# Antibody Fv variants against a bacterial acylphosphatase

Target, bacterial acylphosphatase: MNEHNIHRLHVHVEGMVQGVGFRYFVLRSAQKLGLTGWVRNRYDGRVEVMAEGTLTSLNRLLQELRRGPQSSEVWNVDYQFEDARGDFERFSVLSTG

Starting Fv, numbered sequentially along each chain: VH: QVQLQESGPGLVKPSETLSLTCTVSGFSLKEYDAHWVRQAPGKGLEWLGVIDSNGTTLYNTPFTSRLTISVDTSKNQFSLKLSSVTAADTAVYYCARGEHGYLDHWGQGTLVTVSS VL: EIVLTQSPDFQSVTPKEKVTITCRASQSVGSFLHWYQQKPDQSPKLLIKHASTLESGIPSRFSGSGSGTDFTLTINSLEAEDAATYYCQQLIGGLMTFGQGTKLEIK

Structure prediction before any mutation:
């Protein structure tokens, strides 16, 4: 990973987004984009994503999150860009929290 | 010394493909983002797209069906292909180096005119 | 998606005056807002990155401030060579966008 040019993206996705393959969709997208971090379901029905990588790859992930997998319906994507900390070695699916 | 230089035909016929190359020196395309930006005569800056060090592309919405940006890191070059051009595509085309979401070095620009 | 609106579109100014240019984003961009100067017949040049950080080699009369949606570029004592068009820019809302530009002319 080129630590010189990385940022952090923190996202909450609202909609019909659980039970529709959303987390797997995010995992595959993040892996293809070379991103590290995690995705999880939230108990309130949202999907939460934390990702690190280049701004280009993070913005591409954001486009994918607005679209979602074919069986989903995304109503809102709430996001924040932050300075990267380099905390992640890979992209993982976490348990619901 | 960081340098970027655009090259390609200055005149393109309508309906054809505009093709430009940016040759870079003083840095590696494996470490920086590569952008294309254009400016129609008398108008503002219009971002076309980017290819990052991982090969990931992001294209501005009006251009998604017509634009291809590619990179050859071994030649320190990246390129633009814009298909099906019209007079509205007449502009100065800039290549630029990106990092952290800003464009810190720009080429000198090359005027491309779309005309019969 | 994120529209950047600059004000004013043009301004005719006297040397040594303080000049302010504003940029308003349609959605929060945090501090990820950058400013460029483009002199006639030249390529744009990065002035300020991340709202307030001056790029190396840029005179200290230039400064930037703001966060979220409202940003300001300030030239504290305008010089004749500052006659140019100024642009704000972001790349965090999915796509890169530029403001429409602010043209400064010197009297």
């Amino acid at each position: 990973m080129n630590e010189h040019n990385i940022h952090r993206l923190h996202v909450h996705v609202e909609g019909m987004v659980q039970g529709v393959g959303f987390r797997y969709f995010v995992l595959r997208s993040a892996q293809k984009l070379g991103l590290t971090g995690w995705v999880r379901n939230r108990y309130d029905g949202r999907v939460e994503v934390m990702a690190e990588g280049t701004l280009t790859s993070l913005n591409r992930l954001l486009q994918e999150l607005r679209r979602g997998p074919q069986s989903s319906e995304v109503w809102n994507v709430d996001y924040q860009f932050e300075d990267a900390r380099g905390d992640f070695e890979r992209f993982s699916v976490l348990s619901t929290g | 010394q960081v340098q970027l230089q655009e090259s390609g035909p200055g005149l393109v016929k309508p309906s054809e493909t505009l093709s430009l190359t940016c040759t870079v020196s003083g840095f590696s395309l494996k470490e920086y983002d590569a952008h294309w930006v254009r400016q129609a005569p008398g108008k503002g800056l219009e971002w076309l797209g980017v290819i990052d060090s991982n090969g990931t592309t992001l294209y501005n919405t009006p251009f998604t069906s017509r634009l291809t940006i590619s990179v050859d890191t071994s030649k320190n070059q990246f390129s633009l292909k814009l298909s099906s051009v019209t007079a509205a595509d007449t502009a100065v085309y800039y290549c630029a180096r990106g990092e952290h979401g800003y464009l810190d070095h720009w080429g000198q620009g090359t005027l491309v005119t779309v005309s019969s | 998606e994120i529209v950047l609106t600059q004000s004013p579109d043009f301004q005719s100014v006297t040397p040594k005056e303080k000049v302010t240019i504003t940029c308003r984003a349609s959605q929060s961009v945090g501090s990820f807002l950058h400013w460029y100067q483009q002199k006639p017949d030249q390529s744009p040049k990065l002035l300020i990155k991340h709202a307030s950080t001056l790029e190396s080699g840029i005179p200290s009369r230039f400064s930037g401030s703001g966060s979220g949606t409202d940003f300001t570029l300030t030239i504290n004592s305008l010089e004749a060579e500052d006659a140019a068009t100024y642009y704000c820019q972001q790349l965090i809302g999915g796509l890169m966008t530029f403001g429409q530009g602010t043209k400064l002319e010197i009297k």

All structures and effects on binding were predicted by computer, and none was measured.

1. Once heavy-chain E31Y and light-chain I92Y were made, the predicted interaction with the target was strengthened. Heavy-chain E31 had made a backbone hydrogen bond to target N2, whereas the tyrosine rested against target H4. Light-chain I92 had packed only on target F81; its replacement lay against both Y79 and F81 and formed a hydrogen bond with each. Light-chain F32 lost its contact with target H7, and light-chain L91 its backbone bond to target N59. The broader aromatic contact was a plausible source of the gain, though this variant did not separate the replacements. Both were carried into the running best.

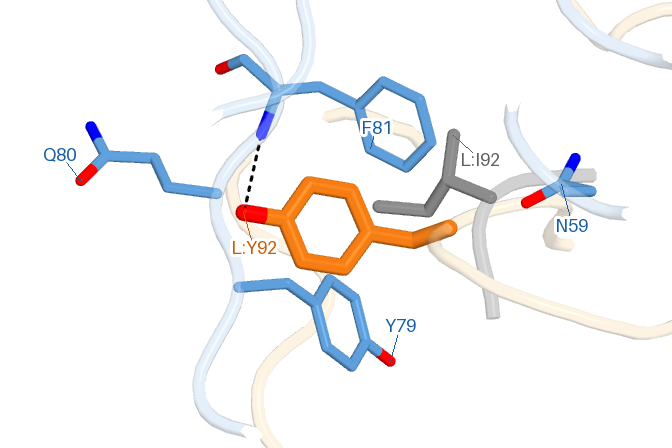
Light-chain I92Y, with the old side chain in gray, the new one in orange, and target N59, Y79, Q80 and F81 in blue. Dashes in these pictures mark polar contacts in a single prediction; the text counts only contacts that most of the models share.

2. Heavy-chain Y31F was predicted to be a wash. The tyrosine had leaned on target H4, while phenylalanine lay against target N2 and bonded to it through the backbone. The hydroxyl therefore seemed dispensable here. The running best kept the tyrosine.

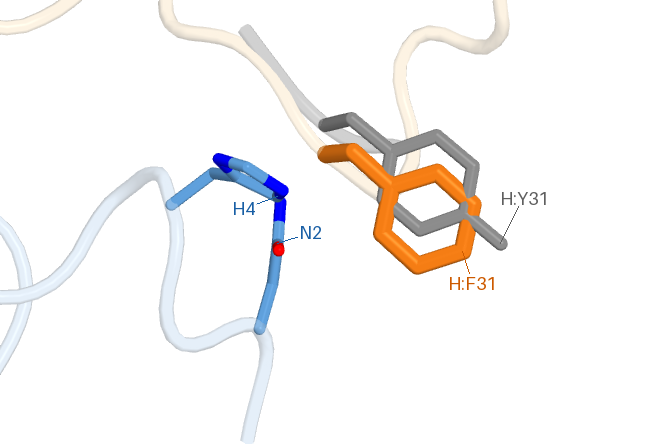
Heavy-chain Y31F beside target N2 and H4.

3. With heavy-chain D52F, the complex was expected to be far less stable. The aspartate had hydrogen-bonded to target T54 and S57 and packed against target T56. With phenylalanine, the binder could not be placed reliably. A large nonpolar ring probably had no way to stand in for a compact carboxylate between two hydroxyl-bearing residues. The replacement was dropped.

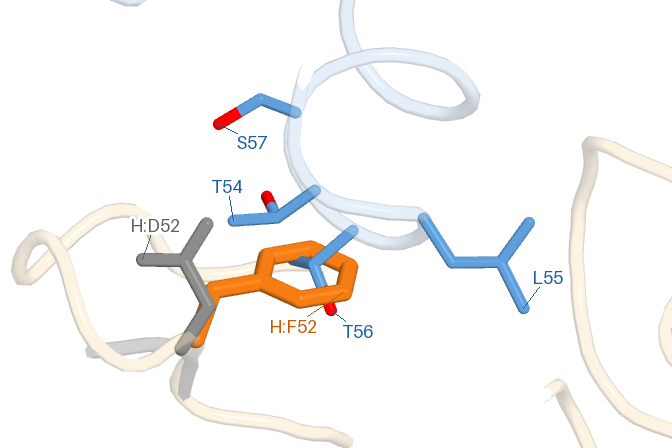
Heavy-chain D52F laid onto the earlier design's pose, with target T54, L55, T56 and S57.

4. Light-chain L91W and G93R together were harmful to predicted binding. At position 91, tryptophan kept leucine's contact with target L55 and also reached target T56. The glycine backbone at 93 had bonded to target N59 and Y79; arginine bonded to and lay against Y79, but brought its positive charge near target R66. Repulsion may have outweighed the added packing, although the bulk of the tryptophan could also have contributed. Neither was kept.

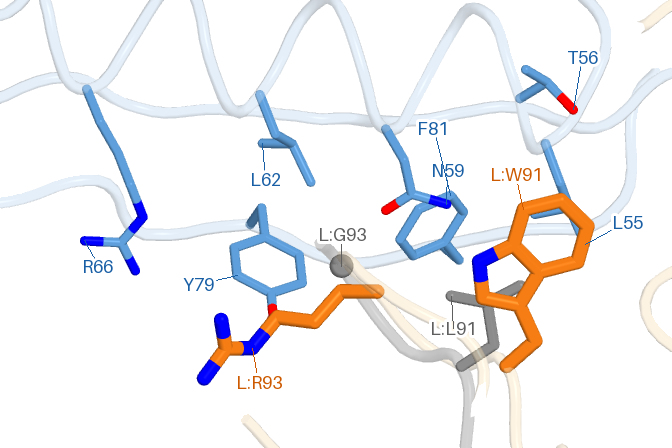
Light-chain L91W and G93R among target L55, T56, N59, R66 and Y79.

5. Against the running best, light-chain G30R was predicted to give a better binder. Glycine had made no consistent contact, while the long arginine side chain reached target Q80 and packed against it. Elsewhere, heavy-chain D33 gained a hydrogen bond to the backbone of target T56, and light-chain G93 lost its backbone bond to target N59. The benefit may have come from covering more of the target strand that carries Y79 and F81. This variant became the running best.

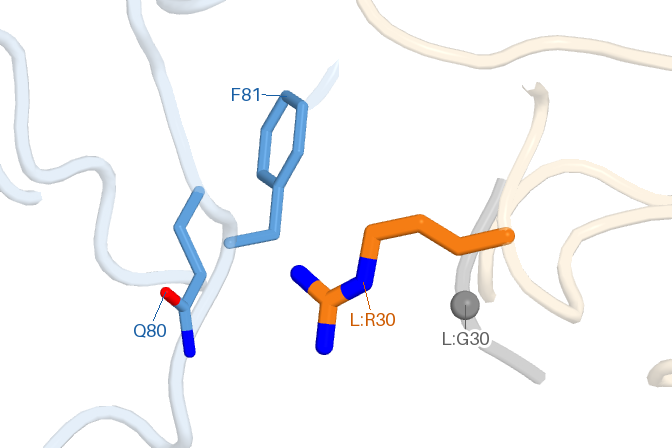
Light-chain G30R with target Q80 and F81.

6. Once light-chain Y92F was made, the modelled interaction was severely undermined. Phenylalanine preserved the packing on target Y79 and F81, as well as the bond from its own backbone to Y79. What disappeared was the hydrogen bond from the tyrosine hydroxyl to the backbone of target Y79. Since the two residues differ only by that hydroxyl, the bond appeared to matter greatly. Tyrosine stayed.

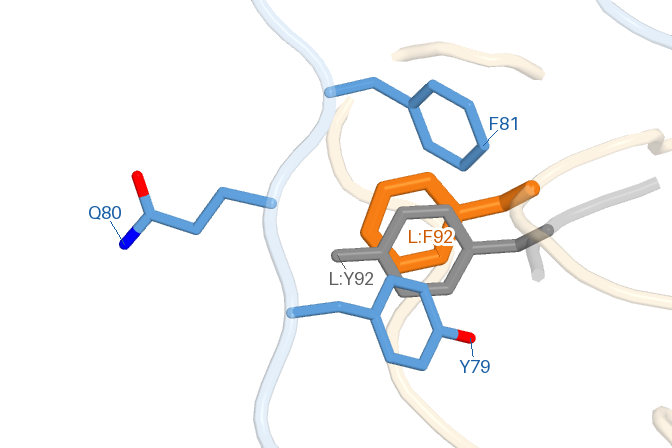
Light-chain Y92F next to target Y79, Q80 and F81.

7. Heavy-chain K30Y with light-chain Y92W was a predicted setback. Heavy-chain position 30 traded a backbone hydrogen bond to target N2 for packing on it. The tryptophan spread across target Y79, Q80 and F81 and still bonded to Y79, but its side chain no longer bonded to that residue's backbone. Light-chain R30 lost target Q80 and light-chain G93 lost target R66, while heavy-chain L58 gained target T56. The larger ring may have unsettled its neighbors, but neither replacement was tested alone. Both were discarded.

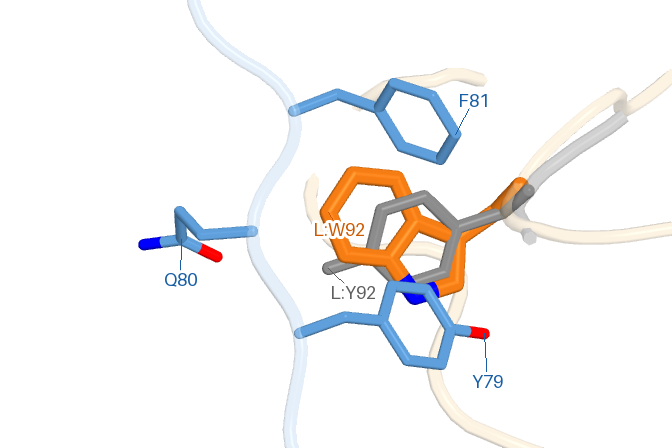
Light-chain Y92W with target Y79, Q80 and F81.

8. With light-chain Y92I, a return to the starting residue, the complex was expected to be much less stable. Isoleucine touched target F81 but gave up all packing and bonding with Y79. Heavy-chain D33 also lost its bonds to target T56, and heavy-chain L58 its contact with target N59. New contacts elsewhere with target H4, N59 and F81 did not compensate. This reversal isolated light-chain Y92 as an important part of the running best, which was left unchanged.

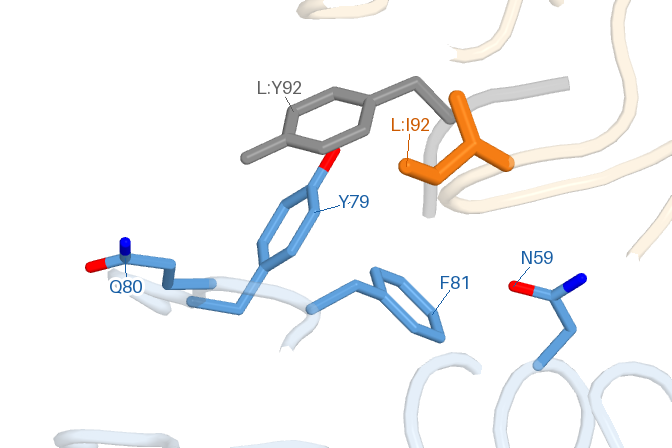
Light-chain Y92I near target N59, Y79, Q80 and F81.

9. For predicted binding, light-chain L91Q was very harmful. Leucine had sat against target L55, whereas glutamine only grazed L55 and N59, and heavy-chain T56 lost its contact with target L33. A polar amide was presumably a poor partner for the target's nonpolar leucine. The replacement was not kept.

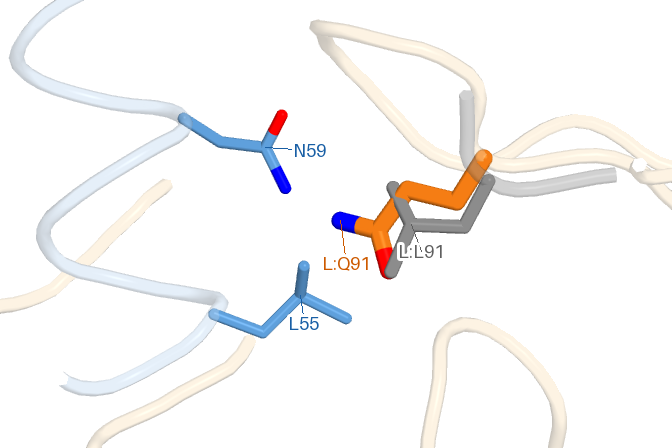
Light-chain L91Q beside target L55 and N59.

10. Against the running best, heavy-chain T56S with light-chain G94S was predicted to leave a far poorer binder. Serine at heavy-chain 56 retained the hydrogen bond to target S57 but, lacking threonine's methyl group, no longer packed on target L33 and R60. Light-chain position 94 bonded to target N59 through its backbone as before. Heavy-chain D33 lost its bond to the backbone of target T56, while bonds to target H7 and N59 appeared elsewhere. Either the lost packing or the removal of a flexible glycine could have been responsible, and both replacements were dropped.

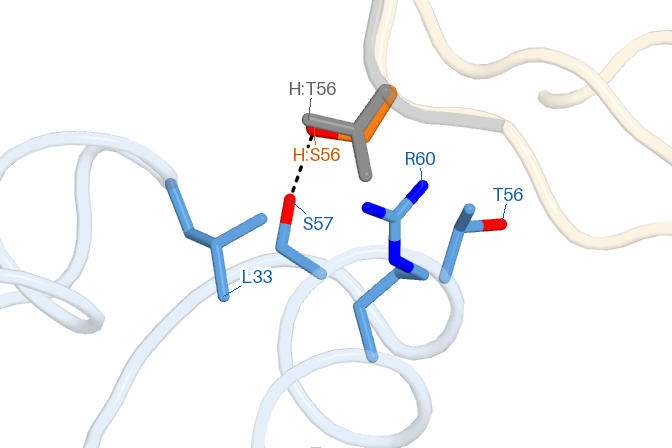
Heavy-chain T56S with target L33, T56, S57 and R60.

11. Once heavy-chain D52E was made, the predicted interaction was greatly weakened. Aspartate had bonded to target T54 and S57 while resting on target T54 and T56; the glutamate variant gave no dependable binding arrangement. Because the charge was conserved and the side chain grew by just one methylene, this site seemed to demand a precise reach, consistent with the phenylalanine result. Aspartate was retained.

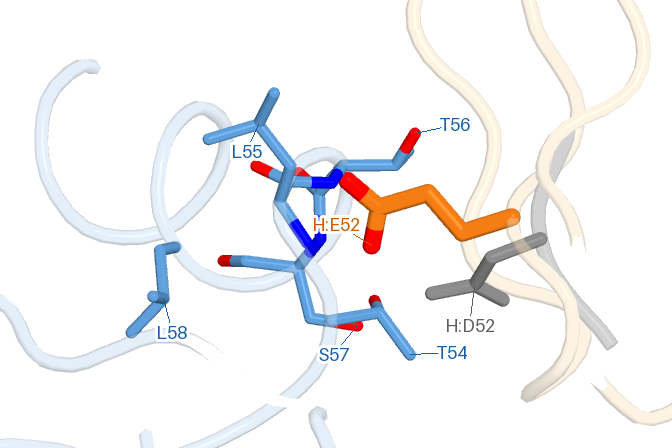
Heavy-chain D52E superimposed on the earlier design's pose, with target T54 through L58.

12. Light-chain L91M was computed to be a setback. Like glutamine, methionine only brushed target L55 and N59, where leucine had packed on L55. Other binder residues gained contacts with target H4, T56 and N59 without making up the difference. The penalty was smaller than with glutamine, suggesting that nonpolar character helped but leucine's branched shape also counted. Leucine stayed.

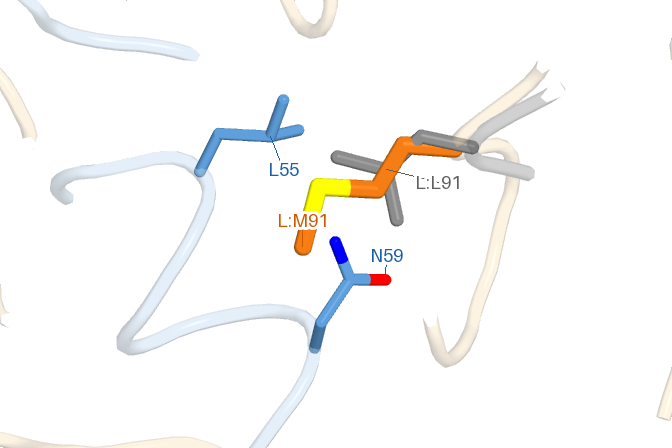
Light-chain L91M with target L55 and N59.

13. With heavy-chain T56F, the modelled complex was far less stable. The ring still met target L33, but threonine's hydrogen bond to target S57 and packing on target R60 were gone, as was the bond from heavy-chain D33 to the backbone of target T56. The serine-containing variant had shared those last two losses, which hinted that threonine's size suited the space beside R60. The running best was unchanged.

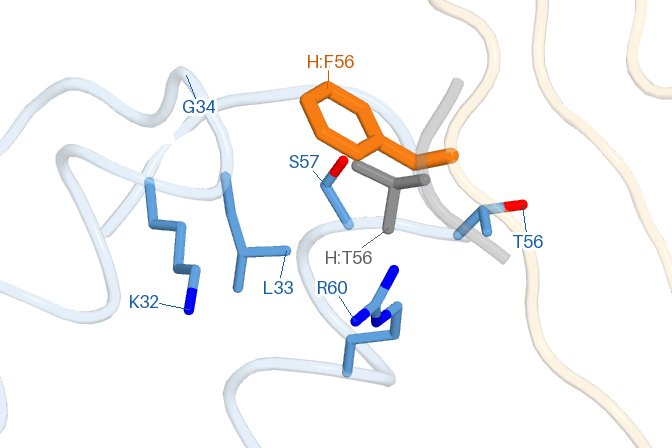
Heavy-chain T56F among target K32, L33, G34, T56, S57 and R60.

14. Heavy-chain T57Q was harmful to computed binding. Both threonine and glutamine made the same backbone hydrogen bond to target R60, so the contacts did not explain the decline. The replacement was set aside.

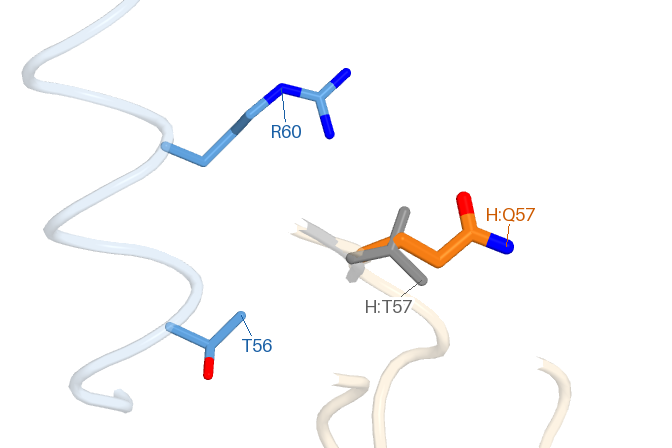
Heavy-chain T57Q near target T56 and R60.

15. Against the running best, heavy-chain H100W was predicted to make a much poorer binder. Tryptophan packed against target H7, as histidine had, but the binder shifted on the target. The larger ring may have been impossible to accommodate without moving the rest of the interface. Histidine was kept.

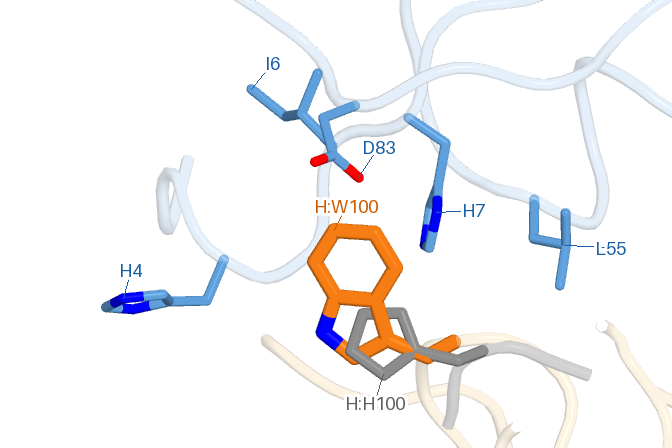
Heavy-chain H100W with target H4, I6, H7, L55 and D83.

16. Once heavy-chain L58Y was made, the predicted interaction was badly undermined. Leucine had lain against N59 and R60 on a target helix, and with tyrosine no trustworthy placement of the binder emerged. The long, rigid aromatic side chain possibly crowded this helix. It was not carried forward.

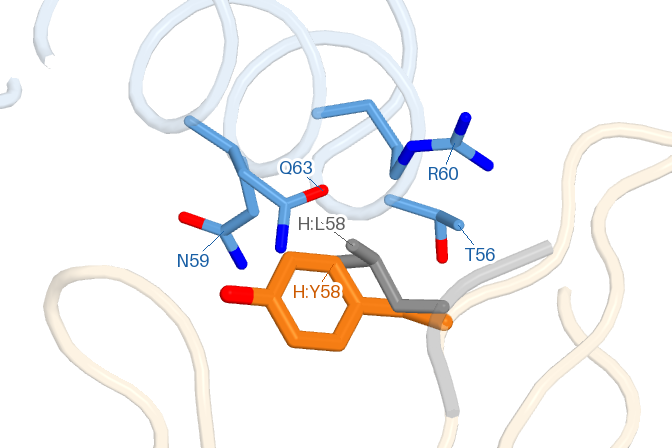
Heavy-chain L58Y beside target T56, N59, R60 and Q63.

17. Heavy-chain G98D was a predicted improvement. Glycine had had no stable contact with the target, and aspartate only skimmed target L55. Heavy-chain L58 gained packing on target T56, but heavy-chain D33 lost its bond to target N5, and heavy-chain T56 lost its contacts with target L33 and S57. These changes did not readily account for the gain; an effect on the shape of CDR-H3 was one possibility. The replacement was kept.

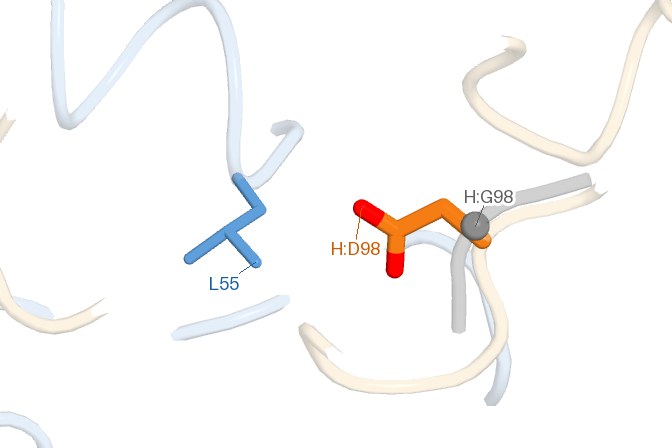
Heavy-chain G98D next to target L55.

Variant 17 was the best design overall, combining heavy-chain E31Y and G98D with light-chain G30R and I92Y. It was predicted to bind far better than the starting Fv, and its interface was modelled with confidence.

Final sequence: VH: QVQLQESGPGLVKPSETLSLTCTVSGFSLKYYDAHWVRQAPGKGLEWLGVIDSNGTTLYNTPFTSRLTISVDTSKNQFSLKLSSVTAADTAVYYCARDEHGYLDHWGQGTLVTVSS VL: EIVLTQSPDFQSVTPKEKVTITCRASQSVRSFLHWYQQKPDQSPKLLIKHASTLESGIPSRFSGSGSGTDFTLTINSLEAEDAATYYCQQLYGGLMTFGQGTKLEIK

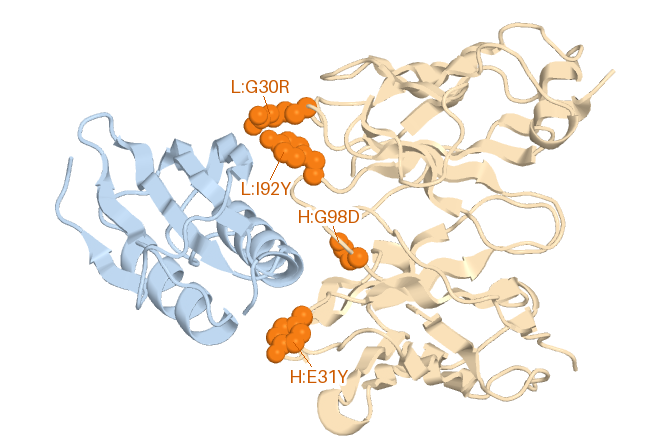
The whole final complex, with the target in pale blue, the binder in pale orange, and side chains that differ from the start as orange spheres.

Along the target stretch from T54 to R60, the predictions favored side chains of closely matched size. Heavy-chain D52 supplied a short carboxylate for target T54 and S57, heavy-chain T56 and L58 packed around target T56 and R60, and light-chain L91 gave target L55 a branched nonpolar partner. Heavy-chain D33 and V50 also met target T56, but were never varied. Backbone hydrogen bonds ran from heavy-chain T57 to target R60, and from light-chain G93 and G94 to target R66 and N59, respectively.

On the target strand from Y79 to F81, the predictions favored tyrosine at light-chain 92, with a ring for packing and a hydroxyl for the target backbone, supported by arginine at light-chain 30 against target Q80. Near the target's N terminus, heavy-chain 31 accepted tyrosine or phenylalanine, and histidine suited heavy-chain 100 beside target H7. Aspartate was preferred to glycine at heavy-chain 98 despite little direct contact.

The predictions argued against enlarging heavy-chain 52, 56, 57, 58 or 100, removing the hydroxyl at light-chain 92, or exchanging light-chain L91 for glutamine or methionine. On the weaker evidence of paired replacements, they also discouraged serine at heavy-chain 56, side chains at light-chain 93 and 94, and positive charge near target R66.